# Editing a minibinder against a Leucobacter DUF6891 protein

Target, a DUF6891 domain-containing protein from Leucobacter, or possibly one domain of it: MTEQAAAPVSTLAPAFAALGEIGVLAREAFPCCGSCGDAEIGAARDDSRVWRGYLFFDTQDAGNIAWDGDTHVSYGAFLDAYVTGDEWESLPEAAQESRYAEIVTALLLDEVFPVLERHGVTVTWNRDLATRVLLSGVALLEP

Starting binder, 84 residues: QYGISFEELLELIREANIKRLAQFAREVADYAGLNSHFFERRLKRAEERDDREAVEEILVKIFKKGNFSEEQKEKIFRLAEALQ

Structure prediction before any mutation:
Amino acid sequence: MTEQAAAPVSTLAPAFAALGEIGVLAREAFPCCGSCGDAEIGAARDDSRVWRGYLFFDTQDAGNIAWDGDTHVSYGAFLDAYVTGDEWESLPEAAQESRYAEIVTALLLDEVFPVLERHGVTVTWNRDLATRVLLSGVALLEP
Amino acid sequence: QYGISFEELLELIREANIKRLAQFAREVADYAGLNSHFFERRLKRAEERDDREAVEEILVKIFKKGNFSEEQKEKIFRLAEALQ
């Protein structure tokens, strides 16, 4: 039981906790590779609230904080907070892509980025969902 | 001078089943530093529908957005060869 309360990894921890309060599941140094992120991060949800989206950097990205003071985060939305499975499957593929892009873009710009910026994090994003978001002005915490 | 031709890459992976092709796309996106999760839902749907053309379209998008070093290009070719 000595490892129950894992220490925060970086100065992003307070911002990530604040994201949790608005239903965004945020994880530091997430141990999964980027390609498995949706399945793994979705399984990390608990029933304490309605989870609307997620954001994480993996263990390799944590290394960049030590060298450059920044990290790239992967992100997405939990669709079950926005649409039913039946509603989603009724949409043509192009409409599904547009709907998901709308949901994620609004979540990031209107809610996630303001929280990060209030905590002193600099956010850089080209508004392309295929690219990661750069978080700057961060540092690893000493052990 | 080494470069990945999309047509050559498609020829290398022509015989791969759709599940292996989709996994290849995931690995390439990770190598490019892209948000590979963004592609995951479309890849899963393409697999479920046995829609190879959809997976190839996703690979085109990844290839266009990727900023591959020469070392990354070599690795991608080796992965594609292993799919045969």

The site on the target includes loop residues C33 to S35, D58 and D128 to R132, strand residues Y54, F56, S74 and Y75, and helical residues D38, L79, W88, E89, E93, Q96, E97 and Y100. The binder approaches mainly with helix 3 and the loop before it. All structures and binding effects here come from computation, not measurement.

Each design is compared with the baseline, the best design so far. Edits are always to the binder, and target residues are labelled as such.

## H37G

H37, early in helix 3, lies against target D38 and Y54 and hydrogen-bonds to the D38 backbone. The prediction for H37G: probably a better binder.

G37 bonds to target D38 through its own backbone, and the binder gains hydrogen bonds from S36 to target D38 and from N35 to the target Y75 backbone. Removing the side chain may let this segment settle closer. H37G joins the baseline.

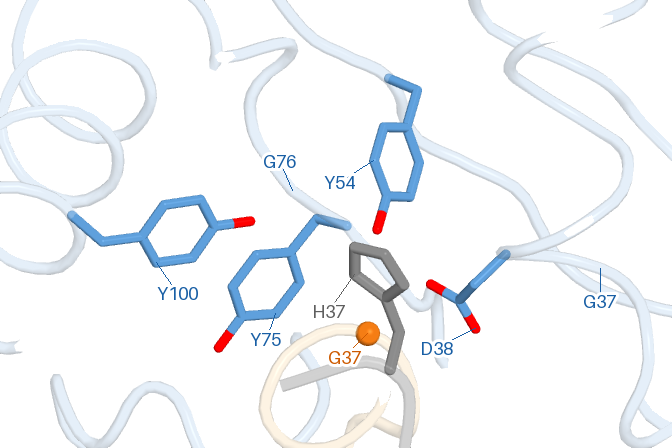
H37G near target D38, Y54 and Y75, with the old side chain gray, the new one orange and target residues blue. Here and below, any dashes link polar atoms that lie close in one sampled model; a bond that most other predictions lack is treated as absent in the text.

## E40I and K65E

E40 in helix 3 rests on target D38, while K65 in helix 4 forms a salt bridge with target D128 and touches A130. Introduced into the baseline, E40I and K65E produce a predicted loss in binding.

I40 still meets target D38, but E65 puts a negative charge beside target D128. That repulsion probably outweighs a new salt bridge from binder R49 to target E93. Neither edit is kept.

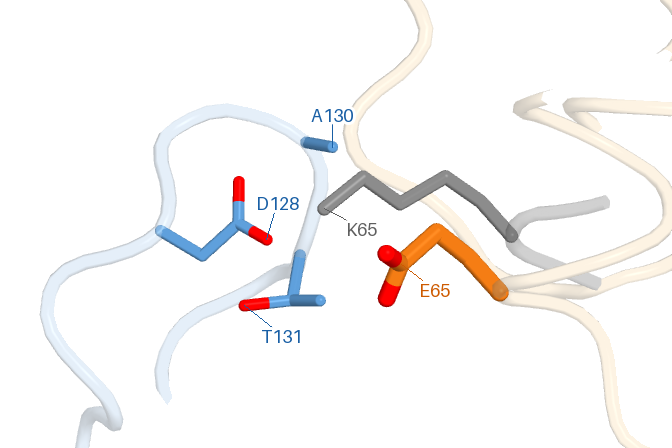
K65E with target D128, A130 and T131.

## E40I

Here E40, against target D38, changes alone. E40I leaves an about equally good binder in the model.

Isoleucine makes the same contact, so this position seems not to need a charge. That points to K65E as the cause of the previous loss. The baseline keeps E40.

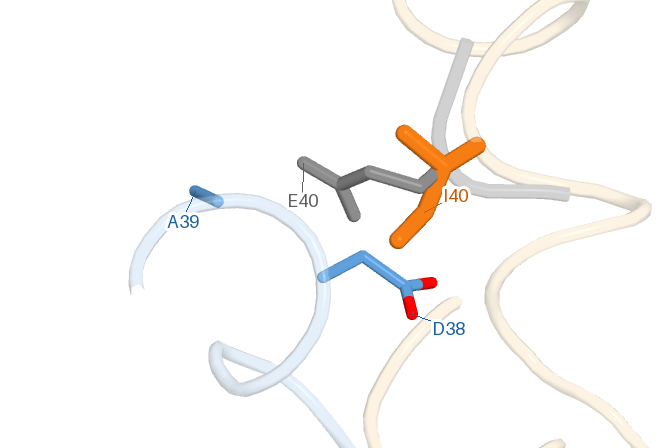
E40I with target D38 and A39.

## F38L, F39Q and R45A

In helix 3, F38 covers target L129 and A130, F39 touches A130, and R45 pairs with target E89. With F38L, F39Q and R45A, predicted affinity falls.

The binder shifts, bringing L38 against target W88, E97 and Y100. Q39 and A45 have no lasting partner, and the binder's loop loses its contacts from G33 to target R132 and from N35 to target Y75. The aromatic rings may help hold the binder in register, but the edits cannot be separated. All are dropped.

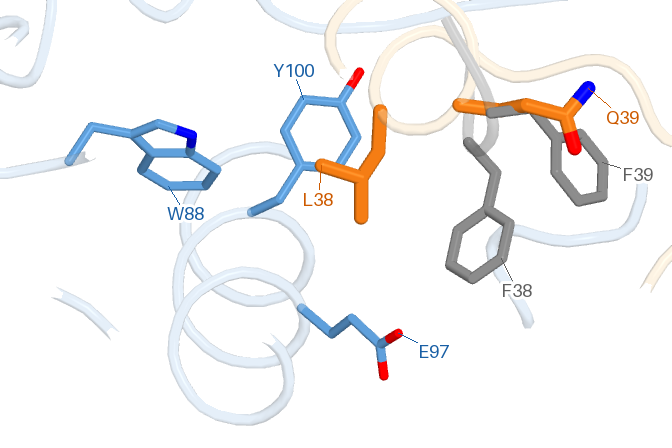
F38L and F39Q with target W88, E97 and Y100, the old binder laid onto the new pose.

## F39M

The ring of F39 sits on target A130. For F39M alone, the model suggests a worse binder.

Methionine makes no persistent target contact. Although hydrophobic, its flexible chain probably cannot replace a flat ring over the small alanine. F39 stays.

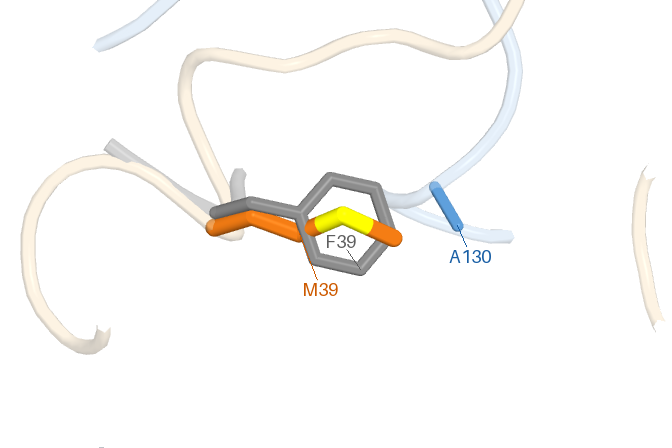
F39M with target A130.

## F38G

F38 spans target L129 and A130. Introducing F38G produces a computed loss in binding.

Glycine only grazes target L129. This likely uncovers a hydrophobic patch, and glycine can also loosen a helix. The edit is discarded.

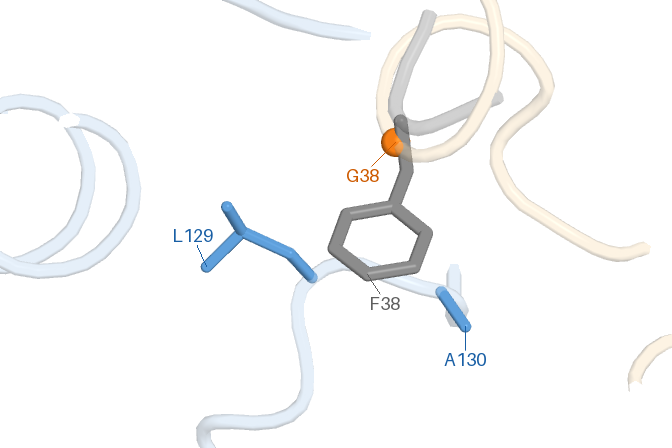
F38G with target L129 and A130.

## N35Y and R42K

N35, in the binder's loop, hydrogen-bonds to the backbones of target Y75, L129 and A130 and nestles against T131 and R132. R42 in helix 3 forms a salt bridge with target E97. N35Y and R42K leave a far weaker predicted binder.

No reliable binding pose emerges. Lysine preserves the charge, so the likelier culprit is tyrosine, which is bulky and lacks asparagine's compact amide. Both edits are dropped.

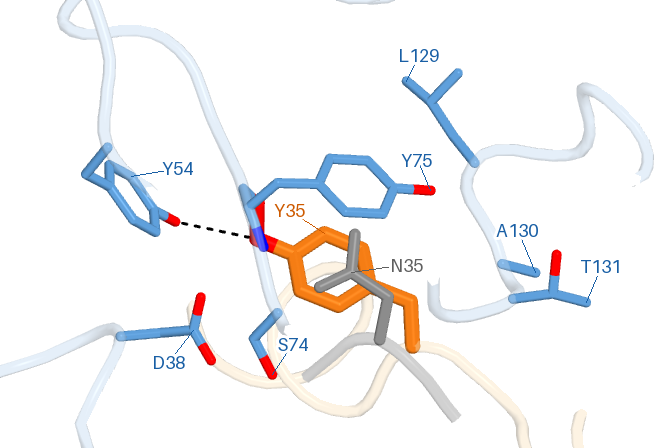
N35Y with target S74, Y75, L129, A130 and T131.

## D30K and R42K

D30 in helix 2 lies near the like-charged target D58, and R42 pairs with target E97. Under D30K and R42K, predicted affinity holds about steady.

K30 forms a salt bridge with target D58, bonds to the G34 backbone and touches S35, while K42 retains the bridge to target E97. The contacts do not explain the lack of gain. Still, lysine appears tolerable at 42, strengthening the case against N35Y. The baseline is unchanged.

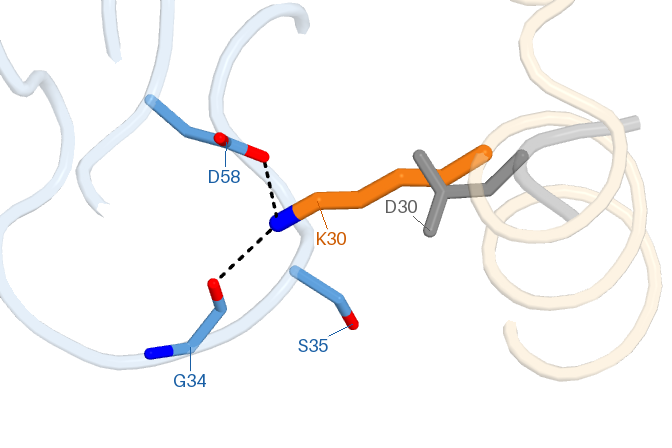
D30K with target G34, S35 and D58.

## G33R and L34W

In the binder's loop, G33 makes a backbone hydrogen bond to target R132, and L34 leans on target A130. The forecast for G33R with L34W: probably a much worse binder.

The model cannot place this design with confidence. Large side chains may crowd the loop, and arginine would bring positive charge near target R132. Either edit could be responsible, and neither is kept.

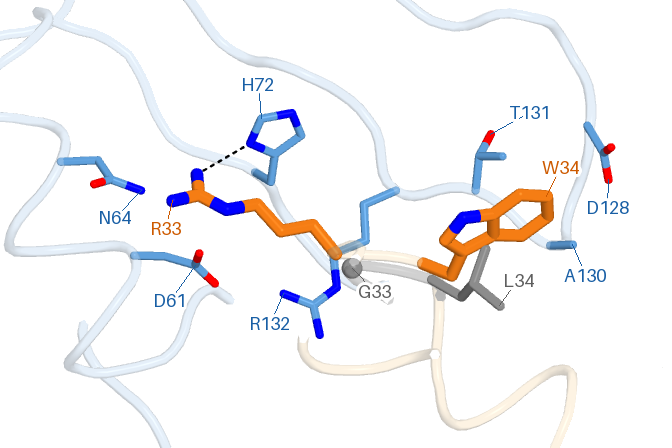
G33R and L34W with target D128, A130, T131 and R132.

## L34I and R45N

L34 touches target A130, and R45 reaches target E89. Together, L34I and R45N produce a predicted loss in binding.

I34 preserves its contact, whereas the shorter, neutral N45 finds no regular partner. The missing salt bridge is a plausible cause, though isoleucine's branching could also disturb the loop. Both are set aside.

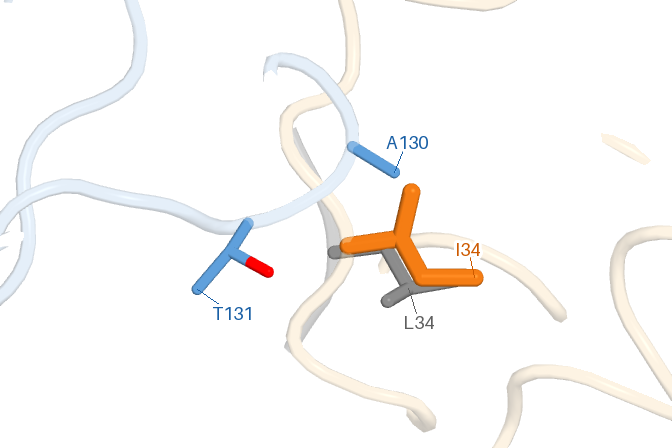
L34I with target A130 and T131.

## F39L and E40Y

F39 rests on target A130 and E40 on target D38. F39L and E40Y leave the binder much weaker in the prediction.

There is no dependable pose to inspect. Losing the ring at 39 was already costly with methionine, and tyrosine at 40 may add crowding. Neither edit carries forward.

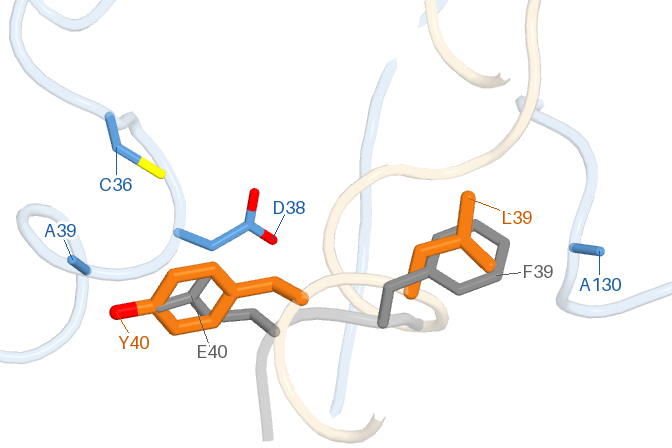
F39L and E40Y with target C36, D38, A39 and A130.

## F38Y and R41F

F38 lies across target L129 and A130, while R41, also in helix 3, contacts target W88. With F38Y and R41F, modelled affinity rises.

Y38 keeps the same partners, and F41 fits against target L79, W88, E97 and Y100. A phenyl ring probably suits this largely hydrophobic patch better than charged arginine, although neither edit is tested alone. Elsewhere on the binder, S36 gains a hydrogen bond to target S74, R49 gains one to target Q96, and R45 switches from target E89 to E97. Both edits enter the baseline.

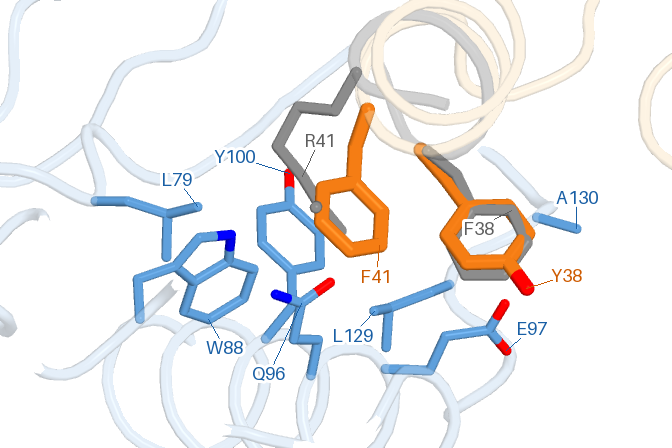
F38Y and R41F with target L79, W88, E97, Y100, L129 and A130.

## F39Y and F41T

F39 meets target A130, and F41 contacts target L79, W88, E97 and Y100. The prediction for F39Y with F41T: probably a worse binder.

Y39 scarcely reaches target A130, and T41 retains only L79 and W88. The newly gained bonds from binder S36, R45 and R49 disappear. Threonine seems too small for the patch, and an added hydroxyl may displace the ring at 39. Both phenylalanines stay.

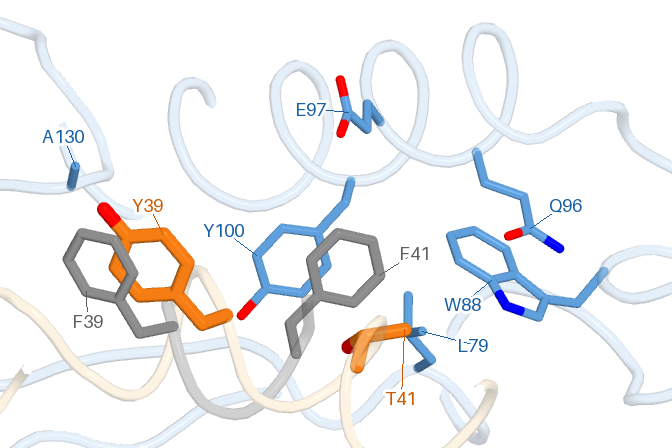
F39Y and F41T with target L79, W88, E97, Y100 and A130.

## L34Y and R49Y

L34 now only brushes target S74, A130 and R132. R49 in helix 3 has a salt bridge to target E93 and a hydrogen bond to Q96. Introduced into the baseline, L34Y and R49Y reduce predicted binding.

Y34 adds no contact, Y49 just skims target E89, and binder K65 slips off target A130. Losing arginine's polar bonds on this acidic surface is the likeliest explanation. The edits are dropped.

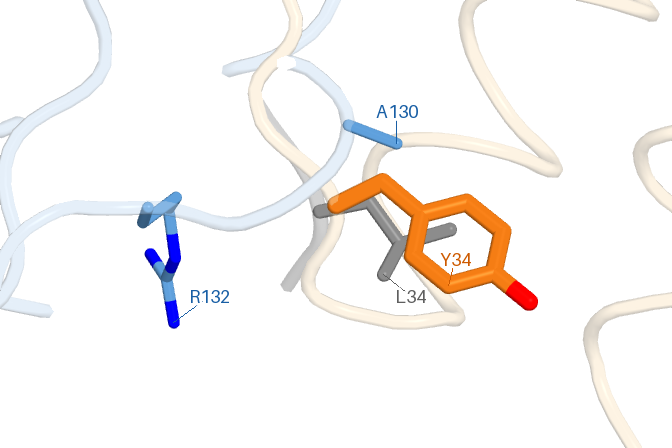
L34Y with target A130 and R132.

## D30N and Y38L

D30 sits near the negative charge of target D58, and Y38 covers target L129 and A130. D30N and Y38L leave a far weaker binder in the model.

N30 touches target G34, and L38 keeps both partners. However, binder F41 and R45 lose target E97, with R45 returning to E89, and binder R49 loses target Q96. A ring at 38 may help position helix 3, but these contacts do not fully explain so large a drop. Neither edit is retained.

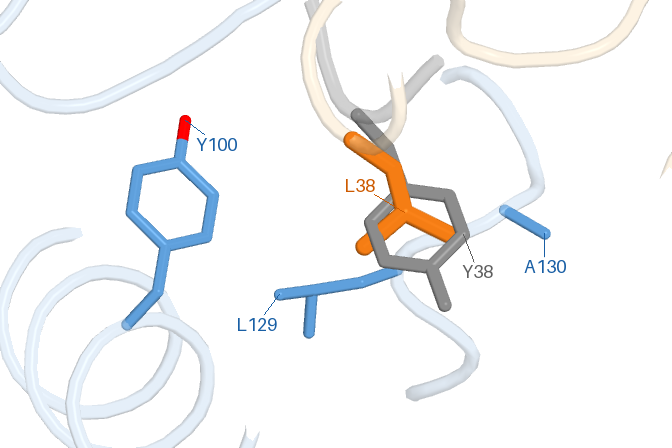
Y38L with target Y100, L129 and A130.

## F41Y and R42I

F41 sits among target L79, W88, E97 and Y100, and R42 pairs with E97. When they become F41Y and R42I, expected affinity falls.

Y41 loses only target E97, which now hydrogen-bonds to binder Y38, while I42 makes no stable contact. The lost salt bridge may be the cost, or the new hydroxyl may suit the patch poorly. The baseline stands.

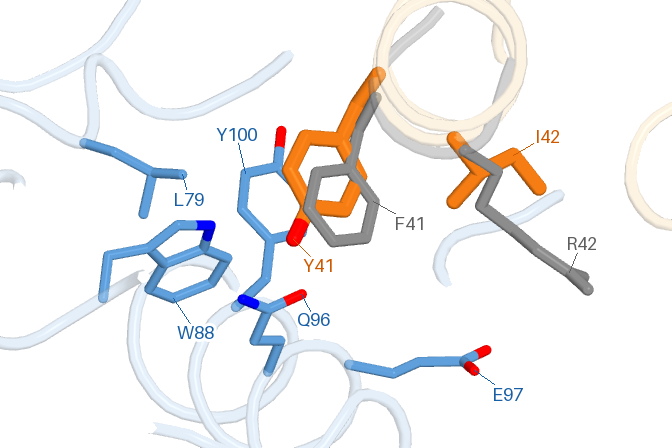
F41Y and R42I with target L79, W88, E97 and Y100.

## E27Y and N35E

E27 in helix 2 grazes target S35, while N35 bonds to the backbones of target Y75, L129 and A130. The forecast for E27Y with N35E: probably a far worse binder.

No trustworthy pose is found. Glutamate is longer than asparagine, charged, and unable to donate side-chain hydrogen bonds. As with N35Y, disruption of this network is the likely cause, though neither replacement is tested alone. Both edits are discarded.

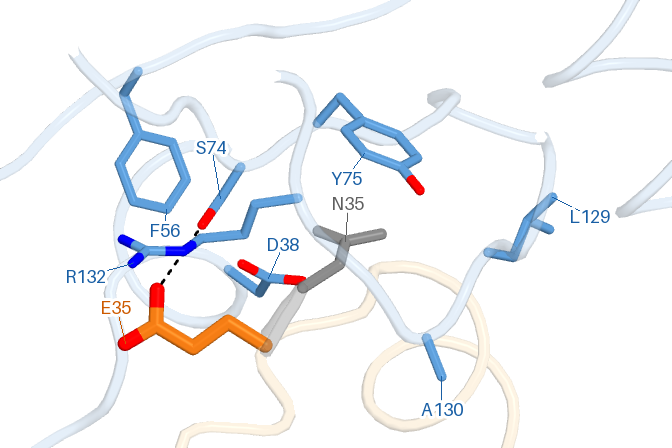
N35E with target S74, Y75, L129, A130 and R132.

## I18L, E40N and K65Q

I18 in helix 2 has no regular target contact, E40 lies on target D38, and K65 pairs with target D128 and touches A130. Introduced together, I18L, E40N and K65Q produce a predicted gain in binding.

L18 stays off the interface, N40 still meets target D38, and Q65 hydrogen-bonds to target D128. Binder R26 gains contact with target S35. Removing a negative charge near target D38 might help, yet E40I did so without benefit, and the contacts do not single out a cause. All three edits are kept.

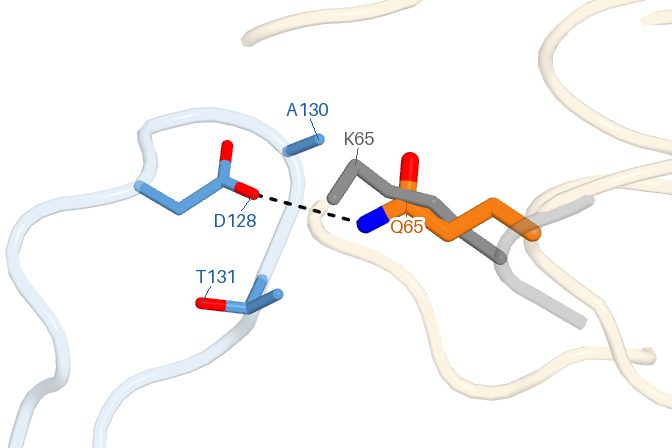
K65Q with target D128, A130 and T131.

## What this target wants from a binder

The best design carries I18L, H37G, F38Y, E40N, R41F and K65Q. It is predicted to bind far better than the start, with a confidently modelled interface.

Final binder: QYGISFEELLELIREANLKRLAQFAREVADYAGLNSGYFNFRLKRAEERDDREAVEEILVKIFKQGNFSEEQKEKIFRLAEALQ

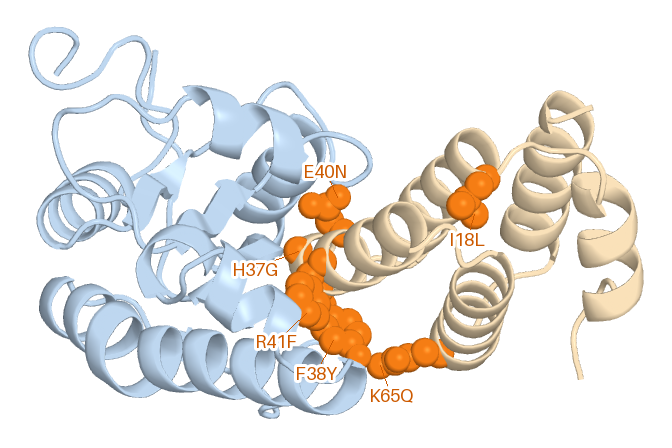
The whole final complex, with the target pale blue, the binder pale orange and side chains that differ from the start as orange spheres.

The predictions favor a compact loop and helix start that hydrogen-bond closely to the target. Binder N35 engages the backbones of target Y75, L129 and A130, supported by G33 at target R132, S36 at target S74 and D38, and G37 at target D38. Every design replacing binder G33, L34 or N35 fares worse, though each has other edits too.

Along helix 3, the predictions favor aromatic rings: tyrosine or phenylalanine at 38 over target L129 and A130, phenylalanine at 39 on A130, and phenylalanine at 41 against target L79, W88 and Y100. Positive side chains at 42, 45 and 49 suit target E97, E89 and E93. Position 40 tolerates glutamate, isoleucine or asparagine, while 65 suits a hydrogen-bond donor, glutamine or lysine, for target D128.

The predictions argue against bulk in the loop, smaller side chains in place of the rings, removing the positive charges at 42, 45 and 49, and placing an acid beside target D128.